The nanobody studied here covers a mostly helical face of the CRISPR system Cms protein Csm2 from Rhodothermus, where acidic and basic side chains surround a patch of small nonpolar residues and tyrosines. All structures and binding outcomes below are computed by a model, and none has been measured.

Target sequence: MNIPGDLAKLKPEEIDSLANEMGRKYAQNVKTAQVRNVFAHINRMRTRMRRGQGIGPEMRRDLVMLKPRLAYAGGRQKEVRPMSDDLRQAVDAVLNSQNFEQALRNFFDLVEAIVAYHKYHGGTDN

Starting nanobody: QVQLVESGGGLVQVGGSLRLSCVVSGSISRLYIMGWYRQAPGKRREMVADINIAGGTKYAGSVKGRFTISRDNAKKTSYLQMNNVKPEDTGVYYCRLISWDIYWGQGTQVTVSS

A model of the two together, with the target as the first chain:
Amino acid sequence: MNIPGDLAKLKPEEIDSLANEMGRKYAQNVKTAQVRNVFAHINRMRTRMRRGQGIGPEMRRDLVMLKPRLAYAGGRQKEVRPMSDDLRQAVDAVLNSQNFEQALRNFFDLVEAIVAYHKYHGGTDN
Amino acid sequence: QVQLVESGGGLVQVGGSLRLSCVVSGSISRLYIMGWYRQAPGKRREMVADINIAGGTKYAGSVKGRFTISRDNAKKTSYLQMNNVKPEDTGVYYCRLISWDIYWGQGTQVTVSS
Repeated sequence: MNIPGDLAKLKPEEIDSLANEMGRKYAQNVKTAQVRNVFAHINRMRTRMRRGQGIGPEMRRDLVMLKPRLAYAGGRQKEVRPMSDDLRQAVDAVLNSQNFEQALRNFFDLVEAIVAYHKYHGGTDN
Repeated sequence: QVQLVESGGGLVQVGGSLRLSCVVSGSISRLYIMGWYRQAPGKRREMVADINIAGGTKYAGSVKGRFTISRDNAKKTSYLQMNNVKPEDTGVYYCRLISWDIYWGQGTQVTVSS
């Protein structure tokens, strides 16, 4: 998976293509429940942003703290580690972005698309 | 609340054409994968066609070359153009949407008569 160093640079078509590839990869070894567990906190962050809470200092802090949460999930379950590593790289691509707000929006779009494509490609949990 | 409403079903003669529509309404951010499934009496629900948000398509072998799936993202609608229909195409056609969750429509009956 080639996650760019700055997520703000992704166009919608590129987010779709990347999510499709990531979702297909994860569908091979990561079950729906494991995806849900890893992504639950990210989904809560996304929901807060969409309710108009804005993008303030607490969102950046929450994003930084997402990295150890992801590392912990990958440490607990070996099959989750590649997904958690990819997601930590994506978090870094937001934190290092020249346009934090756009990068964060792209991150949430990417995560939502990954969940959809994982379900689409998921064999044994369908 | 997310709702999927199919329309366009009905009676069609063998060799004829029919176009199904599925309109998605409610609070949903993006329509990542839209699709059509069908169920004949006594059979399992089977995939007919899928289309992703970028326009990439996938078809069941039994309908390839005869059916075309398309989407209008602005209208939140998917379409299934059914050409050269056969008796085995008879069944209830369900719209499906995959996003954070999987959503299904109520189904629309298609009956192919000789």

Numbering is sequential along each chain and follows no antibody scheme. At the outset, the binder's CDR1 lies against the target from D109 to Y120, CDR2 meets target D16, Y117 and Y120, and CDR3 spans target N43 and the helix from V111 to Y120. Each mutant is compared with the parent, the best design so far, and every substitution is in the binder.

The first mutant is Y32P+A54D+I98M+S99T. In CDR1, Y32 hydrogen-bonds to target E112 and the D109 backbone, while CDR3's I98 rests on target A116, K119 and Y120; A54 and S99 make only light contact. The mutant comes out far behind in the prediction. The model cannot place it reliably, so no single substitution can be blamed.

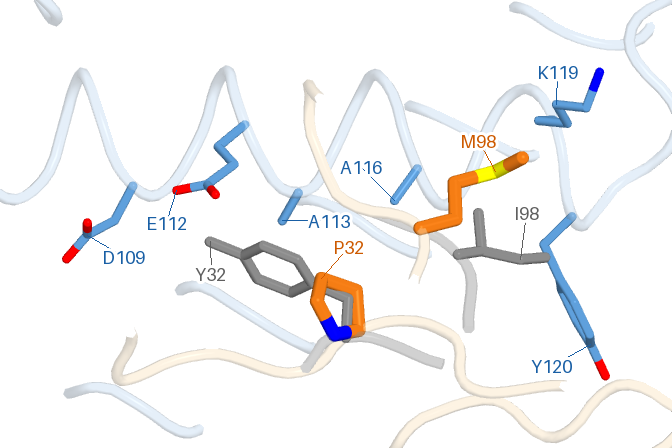
Y32P and I98M are shown with target D109, E112, A113, A116, K119 and Y120, with old side chains gray, new ones orange and target residues blue. These views use one predicted model apiece and draw its polar contacts as dashes; the discussion ignores those that don't recur across predictions.

Y32F+N52L+A54G takes the hydroxyl off Y32, replaces CDR2's N52, which hydrogen-bonds to target Y117, and trims A54 beside target D16. This mutant is predicted to bind better and becomes the parent. F32 keeps the ring's packing against target E112, A113 and A116, and L52 lies against both Y117 and Y120. Nonpolar contact may suit this patch more than the lost hydrogen bonds did, though the credit belongs to the set.

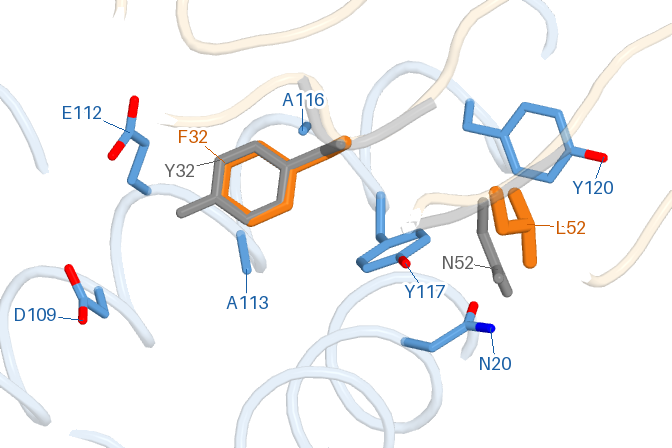
Y32F and N52L appear with target residues including E112, A113, A116, Y117 and Y120.

I53F enlarges a CDR2 residue that only grazes target D16 and Y117. It is predicted to be harmless, with binding about unchanged, and the parent stays. The ring reaches target P12 and D16, but added contact evidently need not bring a gain.

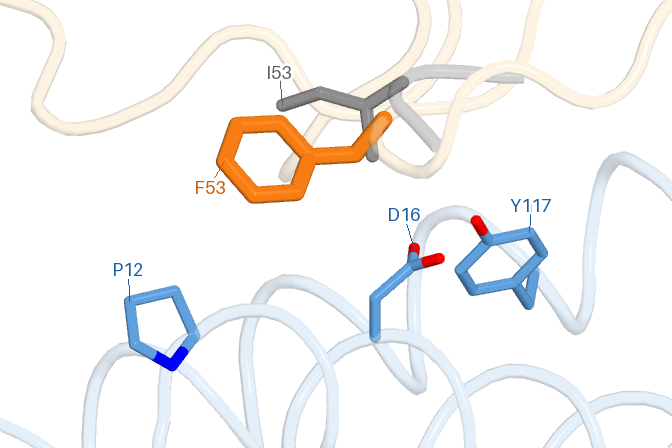
I53F is shown with target P12, D16 and Y117.

I53F returns in I53F+G56D+D101Y+I102F. G56 has no lasting contact, while in CDR3, D101 forms a salt bridge with target R36 and I102 leans on target K119. The combination is predicted to improve binding, and all four substitutions are carried forward. F53 covers target P12, E13 and D16, and F102 extends from K119 to T124 and D125 in the target's tail. Y101 gives up the salt bridge, and D56 stays clear. Because I53F alone made no difference, the gain probably needs at least one of its companions.

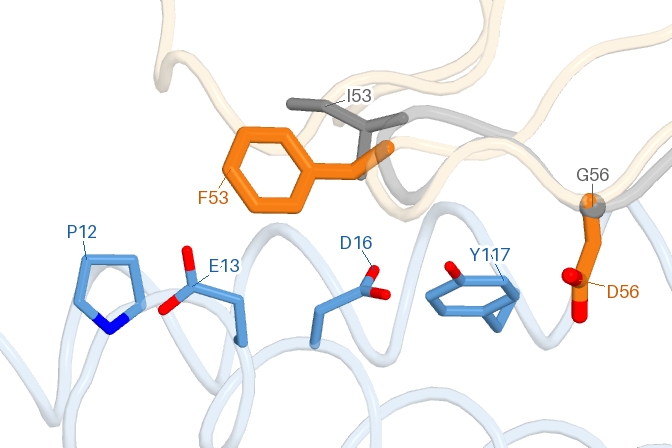
I53F and G56D are drawn with target P12, E13, D16 and Y117.

In L31M+F53P+G54Y+Y101D, the outgoing L31 of CDR1 contacts target I15, D109 and A113, and F53 covers target P12, E13 and D16; G54 and Y101 touch only lightly. The mutant is predicted to bind worse. Y54 takes over the patch that P53 largely leaves and D101 regains target R36, but M31 loses D109. Restoring the salt bridge is not enough to carry this set.

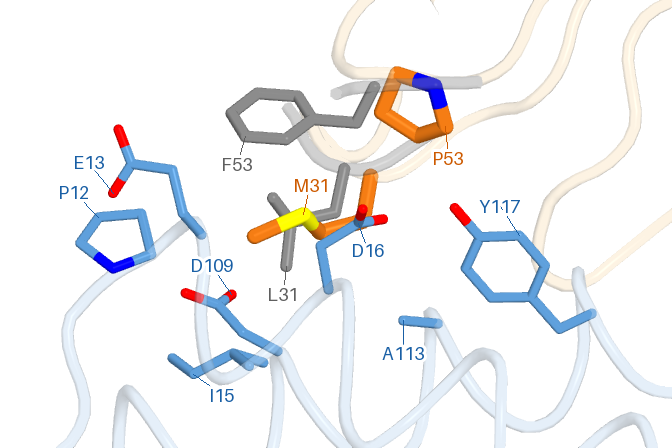
L31M and F53P appear with target P12, E13, I15, D16, D109, A113 and Y117.

S99A removes a CDR3 hydroxyl that, in this parent, hydrogen-bonds to target E112. The change is predicted to be very harmful. Alanine only brushes target V115 and A116, and binder F102 loses target T124. With so little else altered, the bond to the glutamate is the likely reason serine matters.

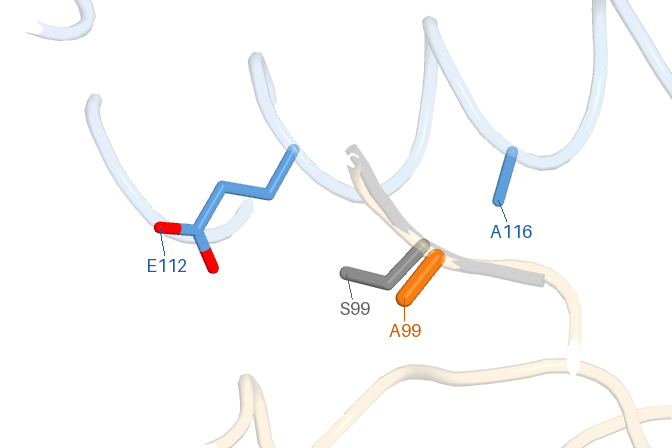
S99A is shown with target E112 and A116.

S29P replaces a CDR1 serine that sits against target E112. It comes out behind in the prediction. Proline keeps that contact, but binder S99 loses its bond to E112 and binder L31 leaves target D109. Proline has no hydroxyl and restricts the backbone, which may unsettle its neighbours.

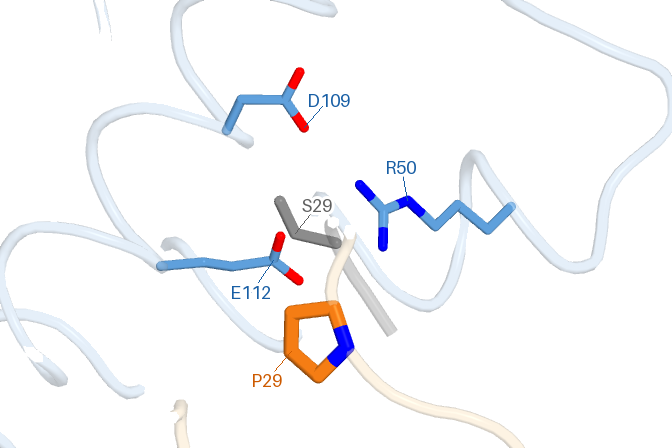
S29P is drawn with target R50, D109 and E112.

I28Q+S29Y+F53M+Y101F changes I28, which skims target R50 and E112, along with S29 on E112, F53 on the P12 patch and Y101 near target K119. The set is predicted to impair binding. The nanobody shifts, with Q28's backbone bonding to target R46 and Y29 to target N43, while M53 hardly reaches D16 and F101 has no stable partner. The new bonds apparently do not repay the contacts lost around target P12 and I15.

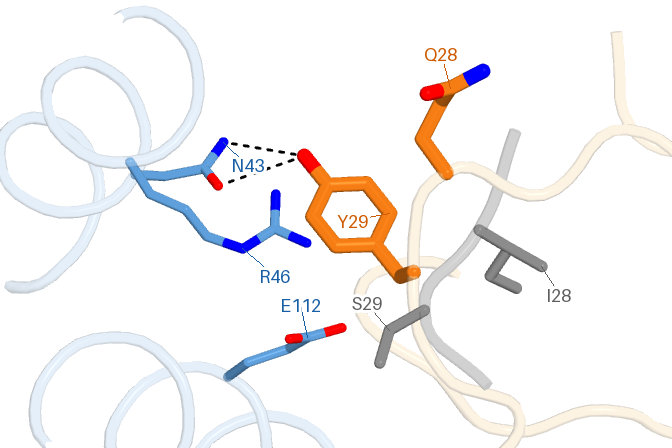
S29Y and I28Q appear with target N43, R46 and E112, with the old binder laid onto the new pose.

I28H+S29Y+I33Y alters the same two CDR1 positions plus I33, which nestles against target A116, Y117 and Y120. This mutant is predicted to bind far worse. The pose moves: H28 hydrogen-bonds to target R50, Y29 lies on R46 and E112, and Y33 trades Y117 for K119. Three larger side chains may be more than the loop can accommodate.

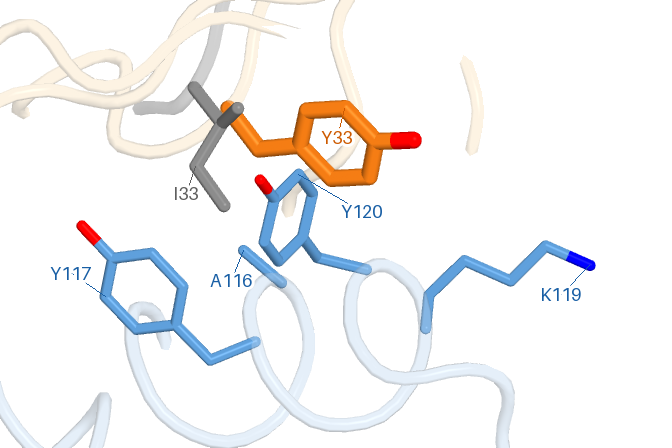
I33Y is shown with target A116, Y117, K119 and Y120.

D50E lengthens a CDR2 acid that rests on target Y120. The prediction puts it behind the parent. E50 adds a hydrogen bond to Y120, yet binder S29 and L31 lose contacts, suggesting that the extra length nudges the rest of the interface.

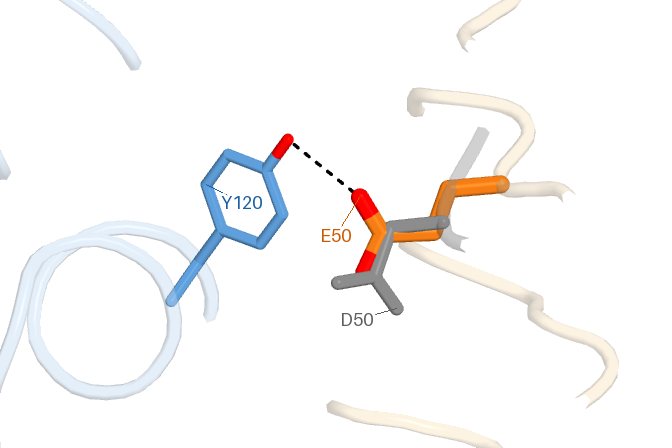
D50E is drawn with target Y120.

I28V+L31Y+S99K+F102Y replaces the peripheral I28, L31 on target I15, D109 and A113, S99 with its bond to target E112, and F102 on the tail. It is predicted to impair binding severely. Y31 and Y102 both bond to the target's backbone, and K99 forms a salt bridge with E112. These favorable-looking contacts do not explain the result, though crowding at binder positions 31 and 99 is possible.

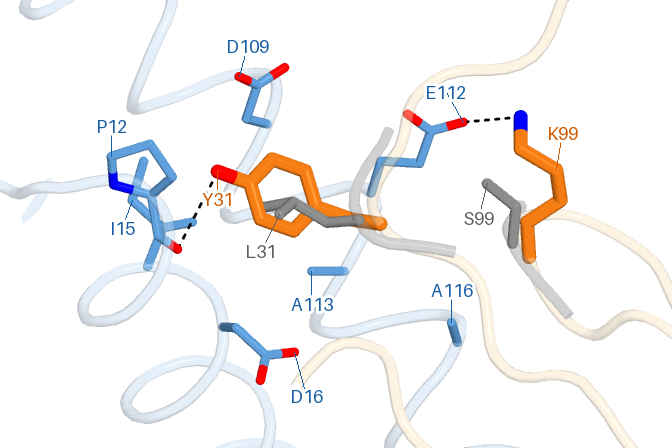
L31Y and S99K appear with target P12, I15, D16, D109, E112, A113 and A116.

K58L removes the charge from a CDR2 residue that just reaches target Y120. The mutant is predicted to bind much worse. Leucine touches Y120 just as lightly, while CDR1 loses contacts with target P12, I15 and E112. Nothing local accounts for so large a drop.

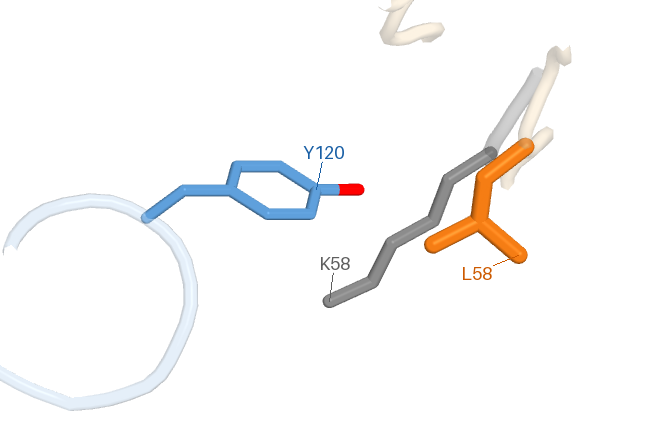
K58L is shown with target Y120.

D50S+S99Y+W100F+Y101W changes D50 on target Y120, S99 on target E112, the lightly engaged Y101, and W100, whose ring lies among target F39, N43, V111, E112 and V115. It falls far behind in the prediction. No dependable pose emerges, perhaps because so much of CDR3 changes at once.

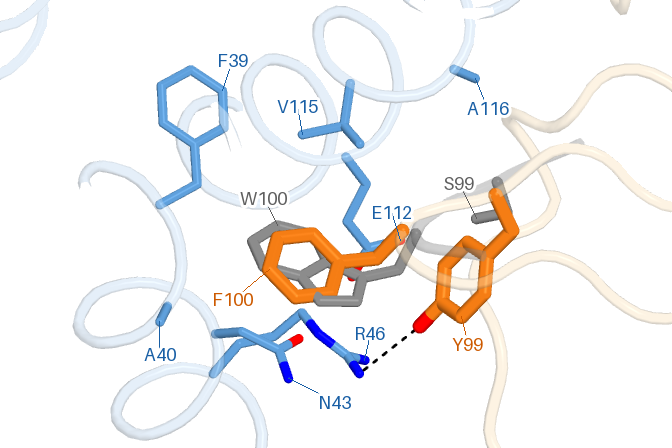
W100F and S99Y are drawn with target F39, A40, N43, R46, E112, V115 and A116.

S29T adds a methyl group to the serine lying against target E112. It is predicted to be harmful. Threonine leaves E112 and only grazes target R50, and binder L31 comes off its patch. Even modest extra bulk seems to fit poorly here.

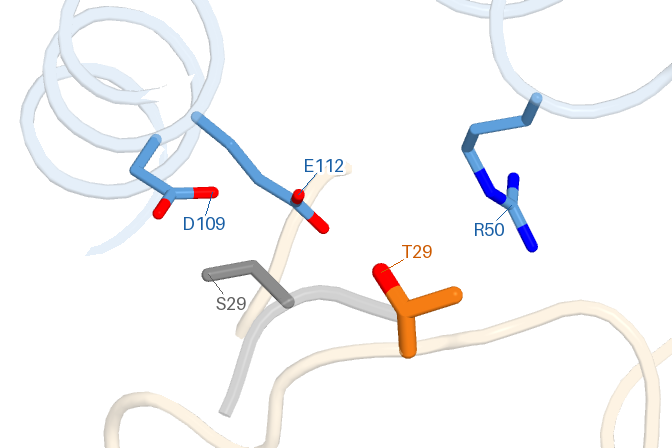
S29T appears with target R50, D109 and E112.

L31A cuts back the leucine that contacts target I15, D109 and A113. The mutant comes out far ahead in the prediction and is the new parent. A31 itself makes no persistent contact, but binder S27 now hydrogen-bonds to target R46, and binder S29 to target D109. Removing bulk probably lets CDR1 settle where its serines can bond, which fits the failure of the sets carrying methionine or tyrosine here.

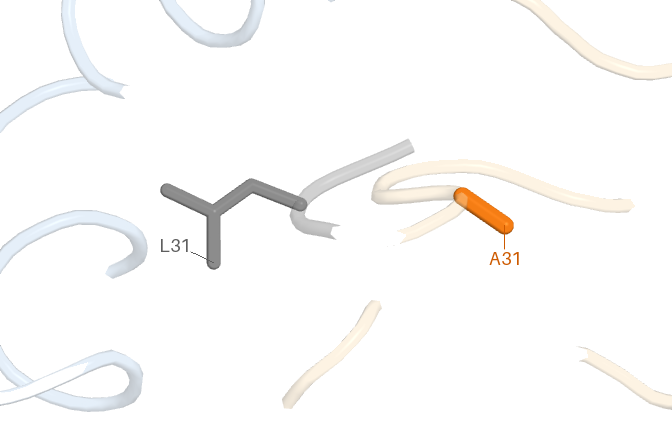
L31A is shown with the old binder laid onto the new pose and no target residue close enough to draw.

R30K+I33L+S99R+Y101I replaces CDR1's R30, which touches target P12 and forms a salt bridge with D109, together with I33 on the tyrosine patch, S99 on target E112 and the marginal Y101. It is predicted to bind far worse. L33 keeps its partners and R99 pairs with E112, but K30 loses D109 and binder S27 loses R46. K30 sits near target R50, and R99 near both R46 and R50, so charge repulsion is a plausible cause.

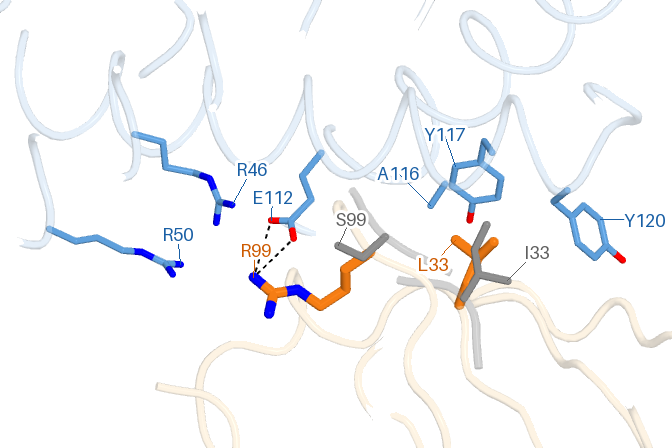
S99R and I33L are drawn with target R46, R50, E112, A116, Y117 and Y120.

R30V+I33F+K58W again changes R30 on target D109 and I33 on target A116, Y117 and Y120, plus K58 at the edge of Y120. The trio is predicted to be very harmful. The model finds no convincing arrangement, leaving the lost salt bridge and the added bulk as untested explanations.

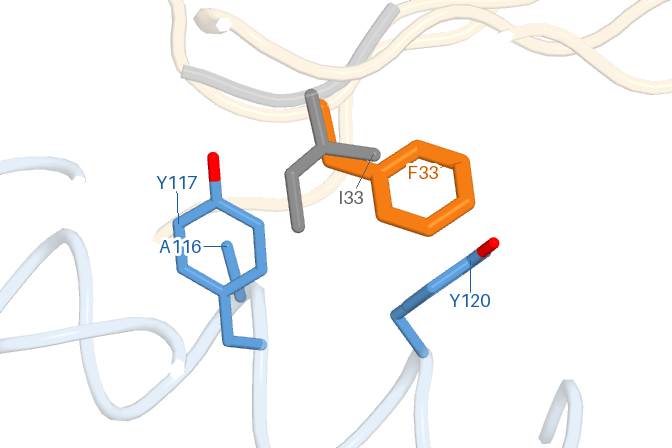
I33F is shown with target A116, Y117 and Y120.

R30W+S99E+F102K replaces the partners of target D109 and E112, as well as F102, now against target K119, D125 and N126. This mutant is predicted to bind worse. W30 retains P12 and hydrogen-bonds to D109, but K102 nearly leaves the tail. E99 pairs with target R46 while lying close to E112, so like charges may again be part of the cost.

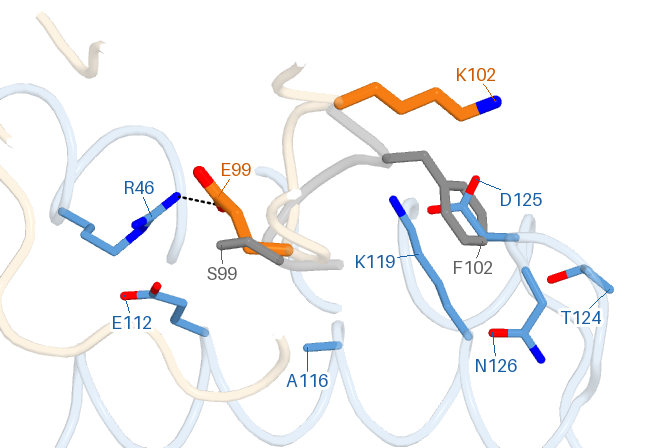
S99E and F102K appear with target R46, E112, A116, K119, T124, D125 and N126.

F53A+R96N+I98Y changes F53 on target P12 and D16, CDR3's R96, which has no regular partner, and I98 on target A116, K119 and Y120. The set is predicted to impair binding greatly. Y98 keeps the same neighbours, but A53 loses contact and the bonds from binder S27 to target R46 and binder S29 to target D109 disappear. The larger residue at 98 may displace CDR1, though its effect is not isolated.

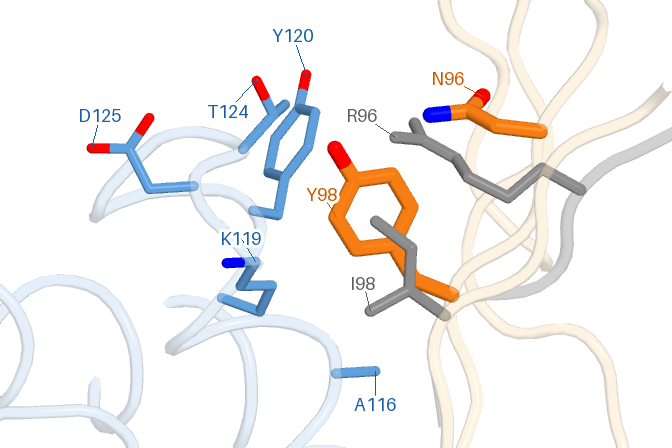
I98Y and R96N are drawn with target A116, K119, Y120, T124 and D125.

The best design overall is L31A+Y32F+N52L+I53F+A54G+G56D+D101Y+I102F. It is predicted to bind far better than the starting nanobody, and the model is confident in its interface.

Final nanobody: QVQLVESGGGLVQVGGSLRLSCVVSGSISRAFIMGWYRQAPGKRREMVADILFGGDTKYAGSVKGRFTISRDNAKKTSYLQMNNVKPEDTGVYYCRLISWYFYWGQGTQVTVSS

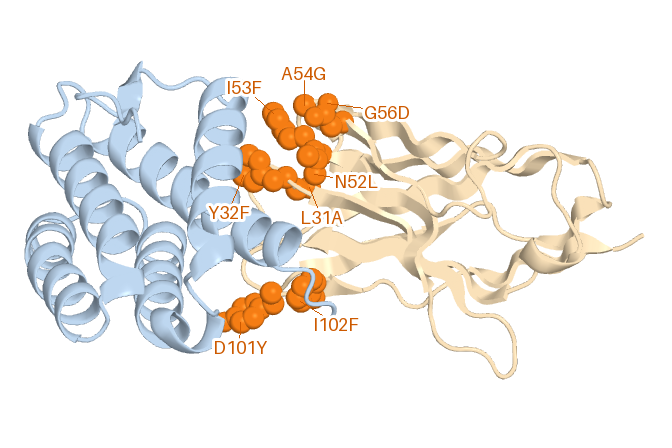
The final complex shows the target in pale blue and the binder in pale orange, with side chains that differ from the start as orange spheres.

For this target, the predictions favor a nonpolar core, with binder I33, L52 and I98 on the patch formed by target A116, Y117 and Y120, and binder F32 on target A113. Aromatic rings extend the coverage: W100 over target V111 and V115, F53 on P12 and D16, and F102 on K119 and the tail. Support for these residues comes mostly from grouped substitutions.

At the target's charged residues, the predictions favor binder serines, with S27 bonding to R46, S29 to D109 and E112, and S99 to E112, alongside the salt bridge from binder R30 to D109. Single substitutions support a small residue at binder position 31 and keeping S29, D50, K58 and S99. The predictions disfavor extra bulk in CDR1 and long charged side chains at position 99, where the target presents both acid and base. A new hydrogen bond or salt bridge is no guarantee of better predicted binding, particularly when established contacts are lost with it.